Substitutions in a minibinder against a gene transfer agent protein

The target is a gene transfer agent protein from Nitrobacteraceae, or possibly one domain of it. Its site is largely helical, with hydrophobic side chains bordered by polar ones.

Target sequence: MTDITTNECARQIQFAGELRTFNLNSADVLSTIAGSHDLRNLSLLMKFQGRPPLEGQYGPTPAACLKRFINSEYSIADIENVIALGLIGGGTSVDEAFRLVAEHVTSKPLAANALIASEVISALFVGAQEAA

Starting binder, 72 residues: FSIPLLQRLVSAFEKLIAADEKELADAEAAGPGGPAAMSPEEKQLLRDYIDELKDTLQSIIRVLRRALRAAQ

Predicted structure:
């Protein structure tokens, strides 16, 4: 049986007082990012009002989102949504992920959370190996 | 972004671009109605996506070059 916690894109990152698993590389999360109306991810997509959660400058794809972080052109929504989706793909329930973002990301200083989001989106492309 | 991470991102995007360019070339060689055929709309979407990956790669390379100069 494949265990999502052994996925090469799963990162363990200190967030909201605990070491938490972030992983964008799951079928439900990736389908949601694509804006797919698949039954499996429809309830999650509706938390983003049926819209691609990473839409923004350059487009709604993970590569476009990475480009925004590479260029320091990300929005607050990019930080919030990368963190929420990473938590969900890492095994946190949808409701808890959105609660944690509302409490610890929304209206909080950006720098630490932007760093977390950058690591999470990068891991989708290069895996969770030590980057430094 | 660290230099090692940026270098890994360059490699990852080069591989993604090569794979998608091969998929497009195979679709163009197959012609209409073949098993690997794509509609004109699907081919255009793939071309647009390849361009997006190349643009992102250029951003990664630019930031990597900046980081390498700062480390000198």
């Amino acid at each position: 049986m494949t265990d999502i916690t052994t996925n090469e894109c799963a990162r363990q990152i200190q967030f909201a007082g605990e070491l938490r698993t972030f992983n964008l590389n799951s079928a439900d999360v990736l389908s949601t990012i694509a804006g797919s109306h698949d039954l499996r991810n429809l309830s999650l997509l509706m938390k983003f009002q049926g819209r691609p959660p990473l839409e923004g400058q350059y487009g709604p794809t993970p590569a476009a989102c990475l480009k925004r972080f590479i260029n320091s052109e990300y929005s607050i929504a990019d930080i919030e949504n990368v963190i929420a989706l990473g938590l969900i793909g890492g095994g946190t329930s949808v409701d808890e992920a959105f609660r944690l973002v509302a409490e610890h990301v929304t209206s909080k200083p950006l720098a630490a959370n932007a760093l977390i989001a950058s690591e999470v989106i990068s891991a989708l492309f290069v895996g969770a190996q030590e980057a430094a | 972004f660290s230099i090692p991470l940026l270098q890994r991102l360059v490699s990852a995007f080069e591989k993604l671009i090569a794979a998608d360019e091969k998929e497009l070339a195979d679709a163009e060689a197959a012609g209409p109605g073949g098993p690997a055929a794509m509609s004109p709309e699907e081919k255009q979407l793939l071309r647009d996506y390849i361009d997006e990956l190349k643009d992102t790669l250029q951003s990664i390379i630019r930031v990597l070059r900046r980081a390498l100069r700062a480390a000198q």

At the start, the binder's N-terminal Phe1 lies against target Leu66, Phe69, Ile70 and Ser118. Its first helix covers target Ala63, Leu66, Ser122, Phe125 and Val126, while its second runs from target Thr61 past Lys67 to Ile70.

All structures and outcomes here are model predictions, untested by experiment. Each trial alters the working design, meaning the best binder so far, and is judged against it. Only improvements are carried forward.

1. What does Ser2→Trp do to the strength of the complex? It is predicted to weaken it. Ser2, in the binder's N-terminal loop, has no lasting contact. Tryptophan reaches target Ser118, and binder Arg62 gains a hydrogen bond to target Asn71, but binder Phe1 leaves target Leu66, Phe69 and Ile70. The bulky ring probably dislodges its neighbour.

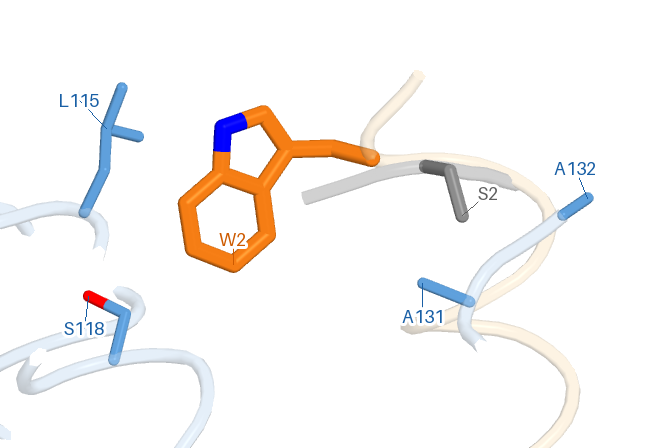
Ser2→Trp, with the old side chain gray, the new one orange, and target Leu115, Ser118, Ala131 and Ala132 blue. Only one of the repeated predictions is pictured each time, with dashes for its possible hydrogen bonds; only those that persist from model to model count as bonds in the text.

2. Could Phe1→Gln + Ser2→Ala + Glu52→Arg give the binder a tighter hold? No, the predicted hold is far looser, with no reliable bound arrangement. Glutamine replaces the loop's hydrophobic ring, and arginine reverses the charge of a second-helix residue that hydrogen-bonds to target Thr61 and the Ala64 backbone. Either could be responsible.

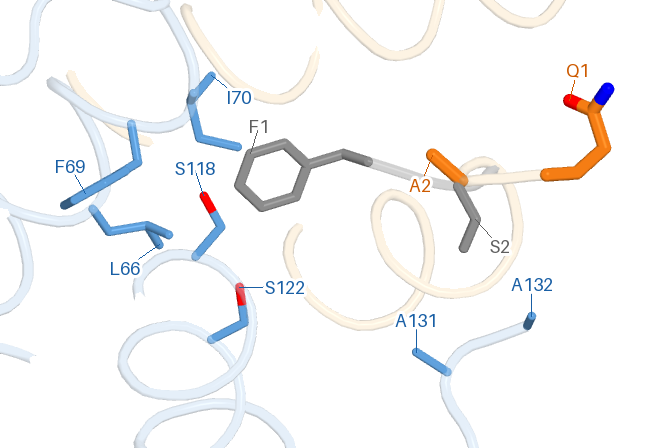
Phe1→Gln + Ser2→Ala overlaid on the earlier pose, near target Leu66, Phe69, Ile70 and Ser118.

3. Does Ser2→Ala alone give the target a stronger partner? No, an equivalent one in the model. Neither side chain keeps a contact with the target, which suggests that the loss in trial 2 comes from one or both of the other substitutions.

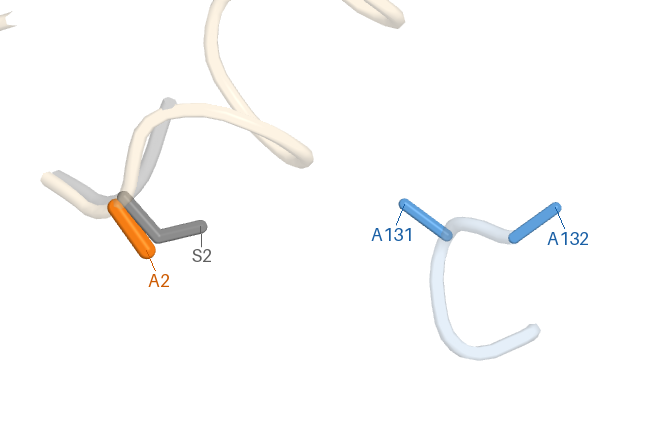
Ser2→Ala, with target Ala131 and Ala132.

4. After Leu9→Arg, does the binder bind more or less avidly? Far less avidly, the model predicts. Leu9, on the first helix, rests against target Val126, whereas the arginine variant cannot be placed with confidence. Burying a charge on this hydrophobic surface is the likely cost.

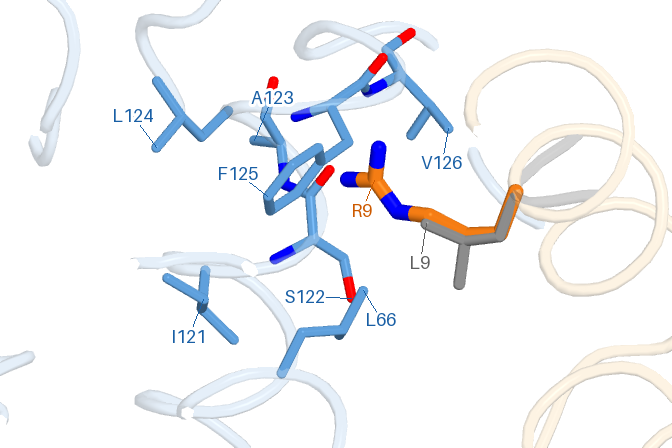
Leu9→Arg overlaid on the earlier pose, near target Leu66, Ser122, Phe125 and Val126.

5. What does Phe1→Leu + Ser2→Leu + Thr56→Arg do to the complex? It greatly weakens predicted binding and leaves the binder's position uncertain. Thr56, on the second helix, hydrogen-bonds to the backbone of target Ala63 and touches target Lys67. Arginine may crowd that spot and repel the lysine, though the loop substitutions could also contribute.

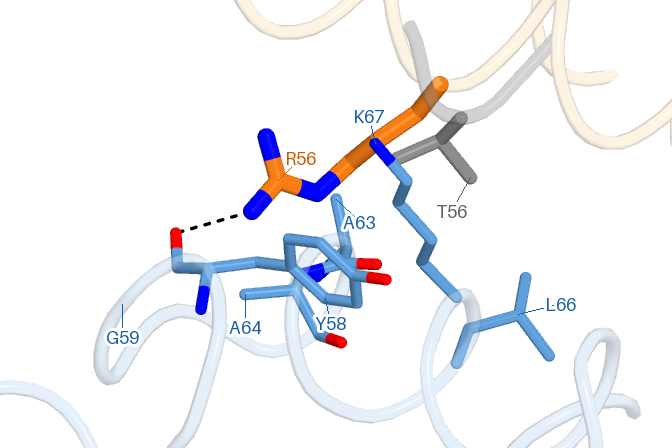
Thr56→Arg, with target Ala63, Ala64, Leu66 and Lys67.

6. Could Arg8→Asn tighten the binder's hold? Yes, a tighter hold is predicted, and Asn8 enters the working design. On the first helix, arginine touches target Val126 and hydrogen-bonds to its backbone. Asparagine keeps only the packing, so the contacts do not explain the gain.

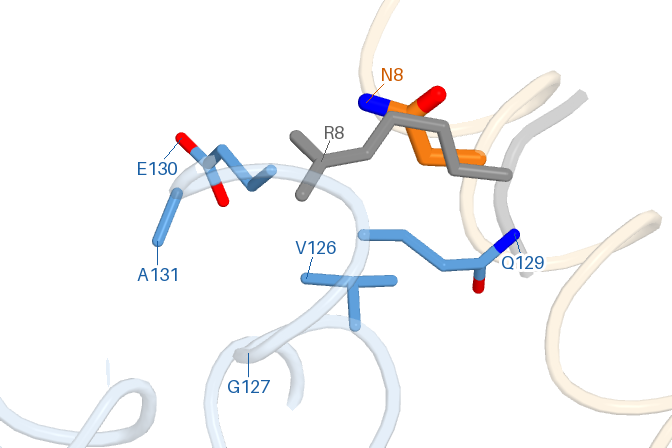
Arg8→Asn, with target Val126, Gln129 and Glu130.

7. Does Phe1→Trp + Ser59→Tyr + Ile60→Trp make a stronger partner for the target? No, a far weaker one by prediction, with no dependable placement. On the second helix, Ser59 already meets target Lys67 and Ile60 meets target Ile70, which binder Phe1 also touches. Enlarging them all together may overfill the interface.

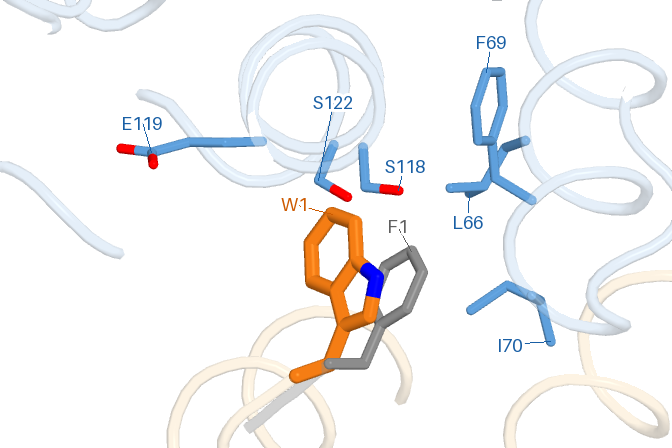
Phe1→Trp overlaid on the earlier pose, near target Leu66, Phe69, Ile70 and Ser118.

8. After Ser11→Arg, is binding more or less avid? Apparently neither, as computed binding is about the same. This first-helix position makes no sustained contact with either a short polar side chain or a long charged one.

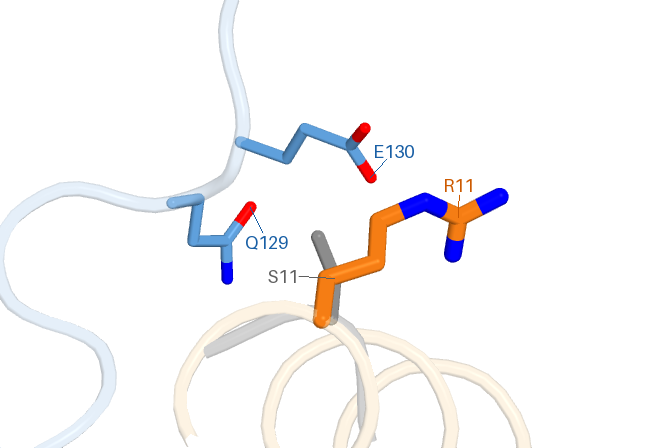
Ser11→Arg, with target Gln129 and Glu130.

9. What does Phe1→Ile do to the strength of the complex? It strengthens it in the model, and Ile1 is kept. Isoleucine retains target Ile70 and Ser118 but gives up Leu66 and Phe69, while binder Leu9 now reaches target Leu66. The smaller, branched side chain may let the first helix settle more snugly.

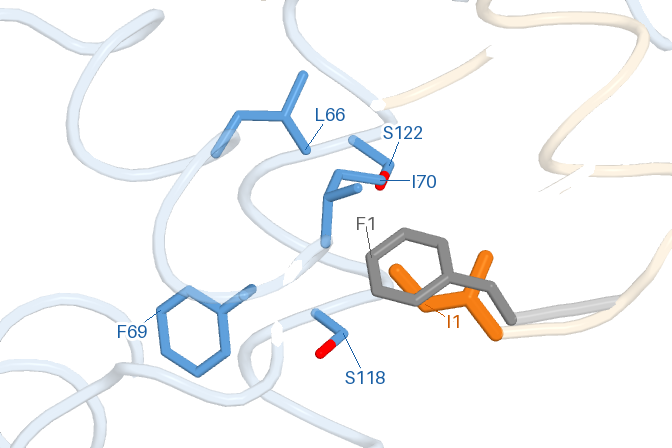
Phe1→Ile, with target Leu66, Phe69, Ile70 and Ser118.

10. Could Lys15→Arg + Thr56→Val + Arg66→Glu give a tighter hold? Yes, the predicted hold is tighter, and all three join the working design. Thr56 by now only grazes the target, whereas the similarly sized but nonpolar valine sits against target Ala63 and Lys67. That lysine gains a salt bridge with binder Asp55 and loses binder Ser59, while binder Ala12 meets target Val126. Binder position 15 still only brushes target Gln129, and binder position 66 remains out of steady contact. Valine is a plausible cause, but is not tested alone.

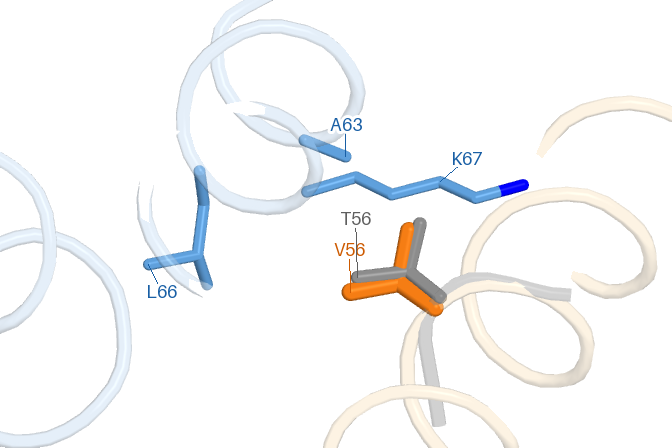
Thr56→Val, with target Ala63, Leu66 and Lys67.

11. Does Ile1→Phe + Arg15→Lys + Asp55→Ser give the target a stronger partner? No, a weaker one is predicted. Phenylalanine regains target Leu66 and Phe69, and binder Leu5 reaches target Val126, but binder Leu9 loses target Leu66. On the second helix, serine trades the salt bridge to target Lys67 for a hydrogen bond, while position 15 stays peripheral. Undoing trial 9 and losing the charge pair may both matter.

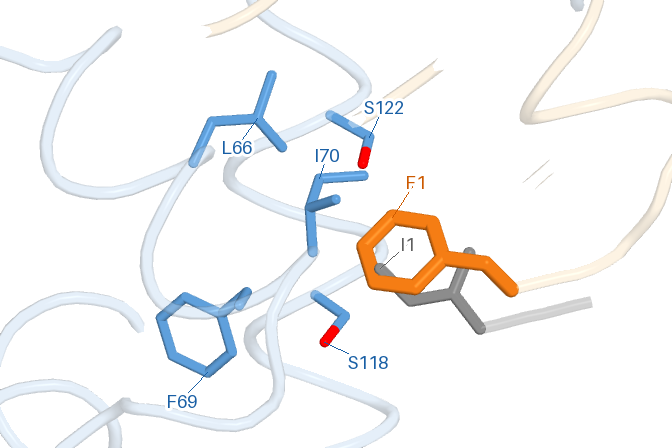
Ile1→Phe, with target Leu66, Phe69, Ile70 and Ser118.

12. After Arg15→Lys alone, does the binder bind more or less avidly? Neither, it seems: modelled binding looks unchanged, and Arg15 stays. Both positive side chains only skim target Gln129 from the first helix, so this position probably explains little of trials 10 and 11.

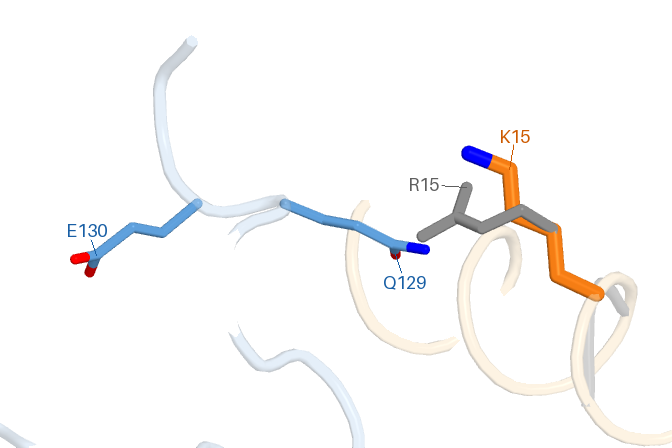
Arg15→Lys, with target Gln129 and Glu130.

13. What does Leu9→Trp do to the strength of the complex? It is predicted to weaken it sharply. Leucine now fits among target Leu66, Ser122 and Val126, and tryptophan exchanges Val126 for Ile70. Although binder Leu53 gains target Phe125, binder Ile1 loses target Ile70 and Ser118, and binder Leu5 loses target Ser122. The large ring seems to pry the binder's N-terminal end away.

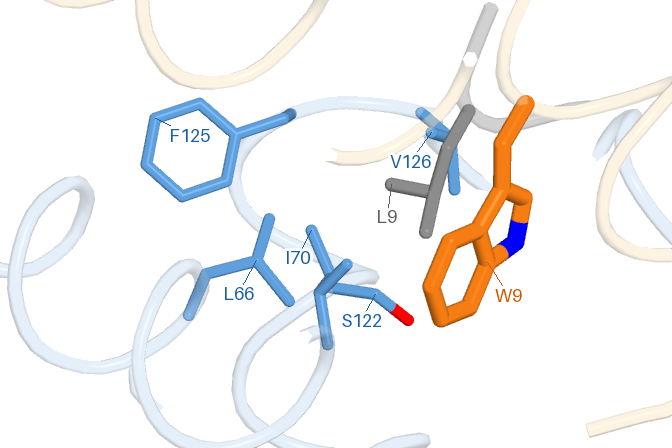
Leu9→Trp, with target Leu66, Ile70, Ser122, Phe125 and Val126.

14. Could Tyr49→Leu tighten the hold? No, the computed hold stays similar. This second-helix tyrosine only brushes target Phe125, and leucine makes no lasting contact. Binder Ala12 also slips off target Val126, at no evident cost.

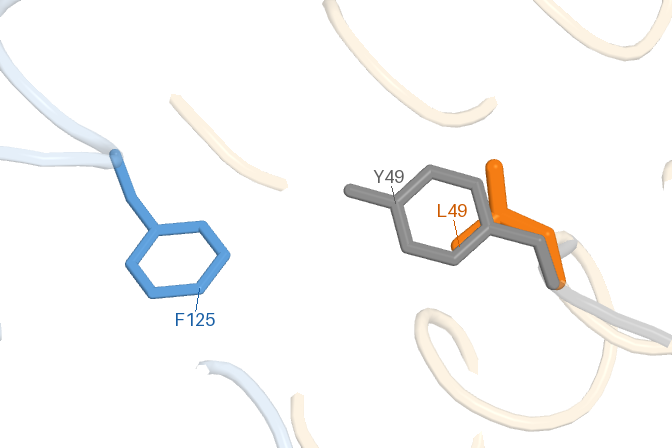
Tyr49→Leu, with target Phe125.

15. Does Leu9→Phe make a stronger partner than the working design? No, a weaker one in the model. Phenylalanine keeps leucine's contacts and adds target Ile70 and Phe125, while binder Phe13 and Ser59 gain target Ala63 and Lys67, respectively. Yet binder Ile1, Leu5 and Ala12 lose target Ser118, Ser122 and Val126, in that order. The ring appears to unseat its neighbours, though at a smaller cost than tryptophan.

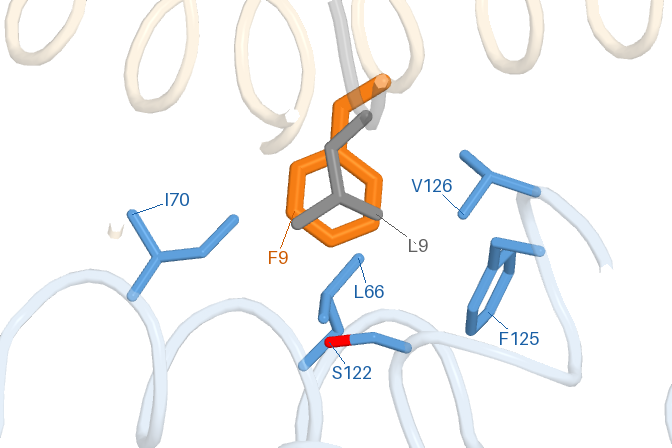
Leu9→Phe, with target Leu66, Ile70, Ser122, Phe125 and Val126.

16. After Ser59→Gln + Ile60→Leu + Val63→Tyr, is binding more or less avid? Far less avid, by prediction. Glutamine rests on target Lys67, which serine only grazes, and the other two second-helix positions still meet target Ile70. Binder Ala12 loses target Val126, but that is tolerated in trial 14. The contacts leave the drop unexplained, although a poorer fit around target Ile70 is possible.

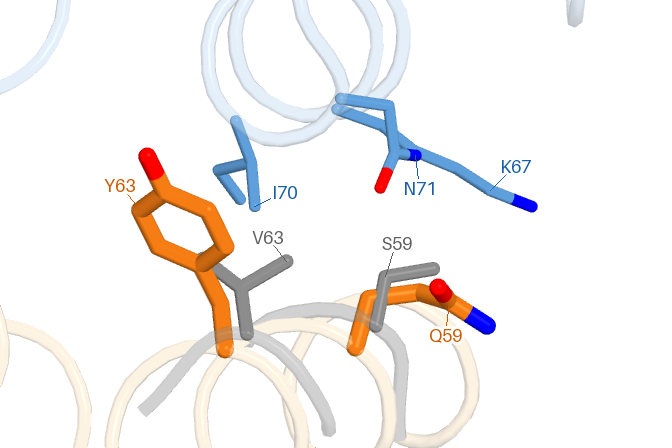
Ser59→Gln + Val63→Tyr, with target Lys67, Ile70 and Asn71.

17. What does Ala12→Gln do to the complex? It weakens predicted binding. Alanine, on the first helix, touches target Val126. Glutamine adds target Phe125, but binder Leu9 loses target Leu66. A longer polar side chain may hold the helix off this hydrophobic patch.

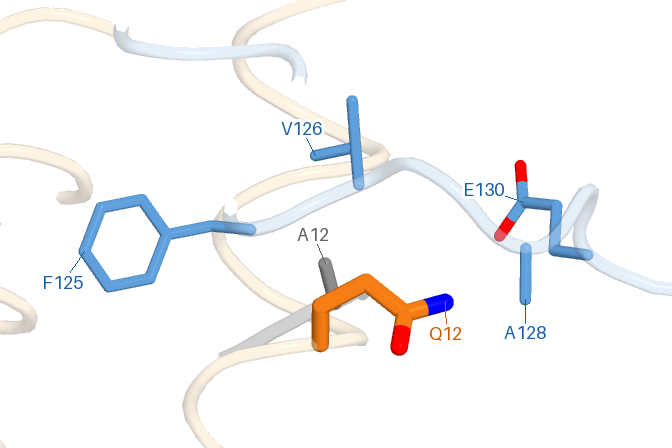
Ala12→Gln, with target Phe125, Val126, Ala128 and Glu130.

The best design overall comes from trial 10. It carries Phe1→Ile + Arg8→Asn + Lys15→Arg + Thr56→Val + Arg66→Glu and is predicted to bind far better than the starting binder.

Final sequence: ISIPLLQNLVSAFERLIAADEKELADAEAAGPGGPAAMSPEEKQLLRDYIDELKDVLQSIIRVLREALRAAQ

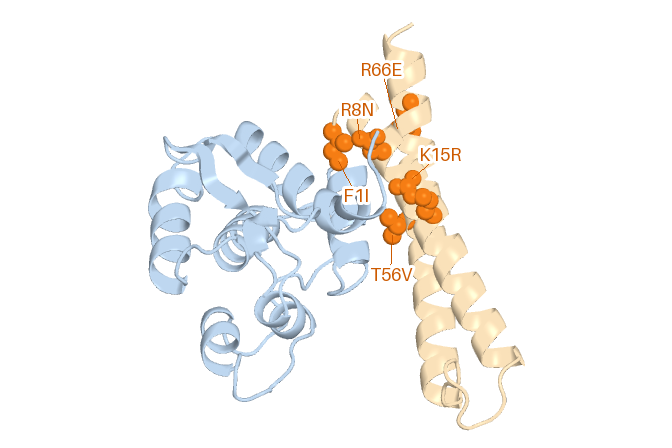
The final complex, with the target pale blue, the binder pale orange, and side chains that differ from the start as orange spheres.

The predictions favor a binder that covers the target's hydrophobic surface without crowding it. Isoleucine is preferred to phenylalanine at binder position 1, against target Ile70 and Ser118. At position 9, leucine suits target Leu66, Ser122 and Val126 better than phenylalanine, tryptophan or arginine. Compact Asn8 and Ala12 are favored beside target Val126. Binder Leu5, Phe13 and Leu16, never varied, complete this face at target Ser122, Leu66 and Phe125.

On the second helix, the favored design sets Val56 against target Ala63 and Lys67, and Ile60 and Val63 against target Ile70. Polar links flank these branched side chains: binder Glu52 to target Thr61, binder Asp55 to target Lys67, and binder Arg62 to target Asn71. None of these positions is varied alone, so their individual importance is less certain.

Binder positions 2, 11, 15 and 49 tolerate some change but show no gain on their own. The predictions argue against tryptophan at 2, positive charge or aromatic bulk at 9, and glutamine at 12. More tentatively, they disfavor large rings around target Ile70, arginine at 56, and removal of the acids at 52 and 55.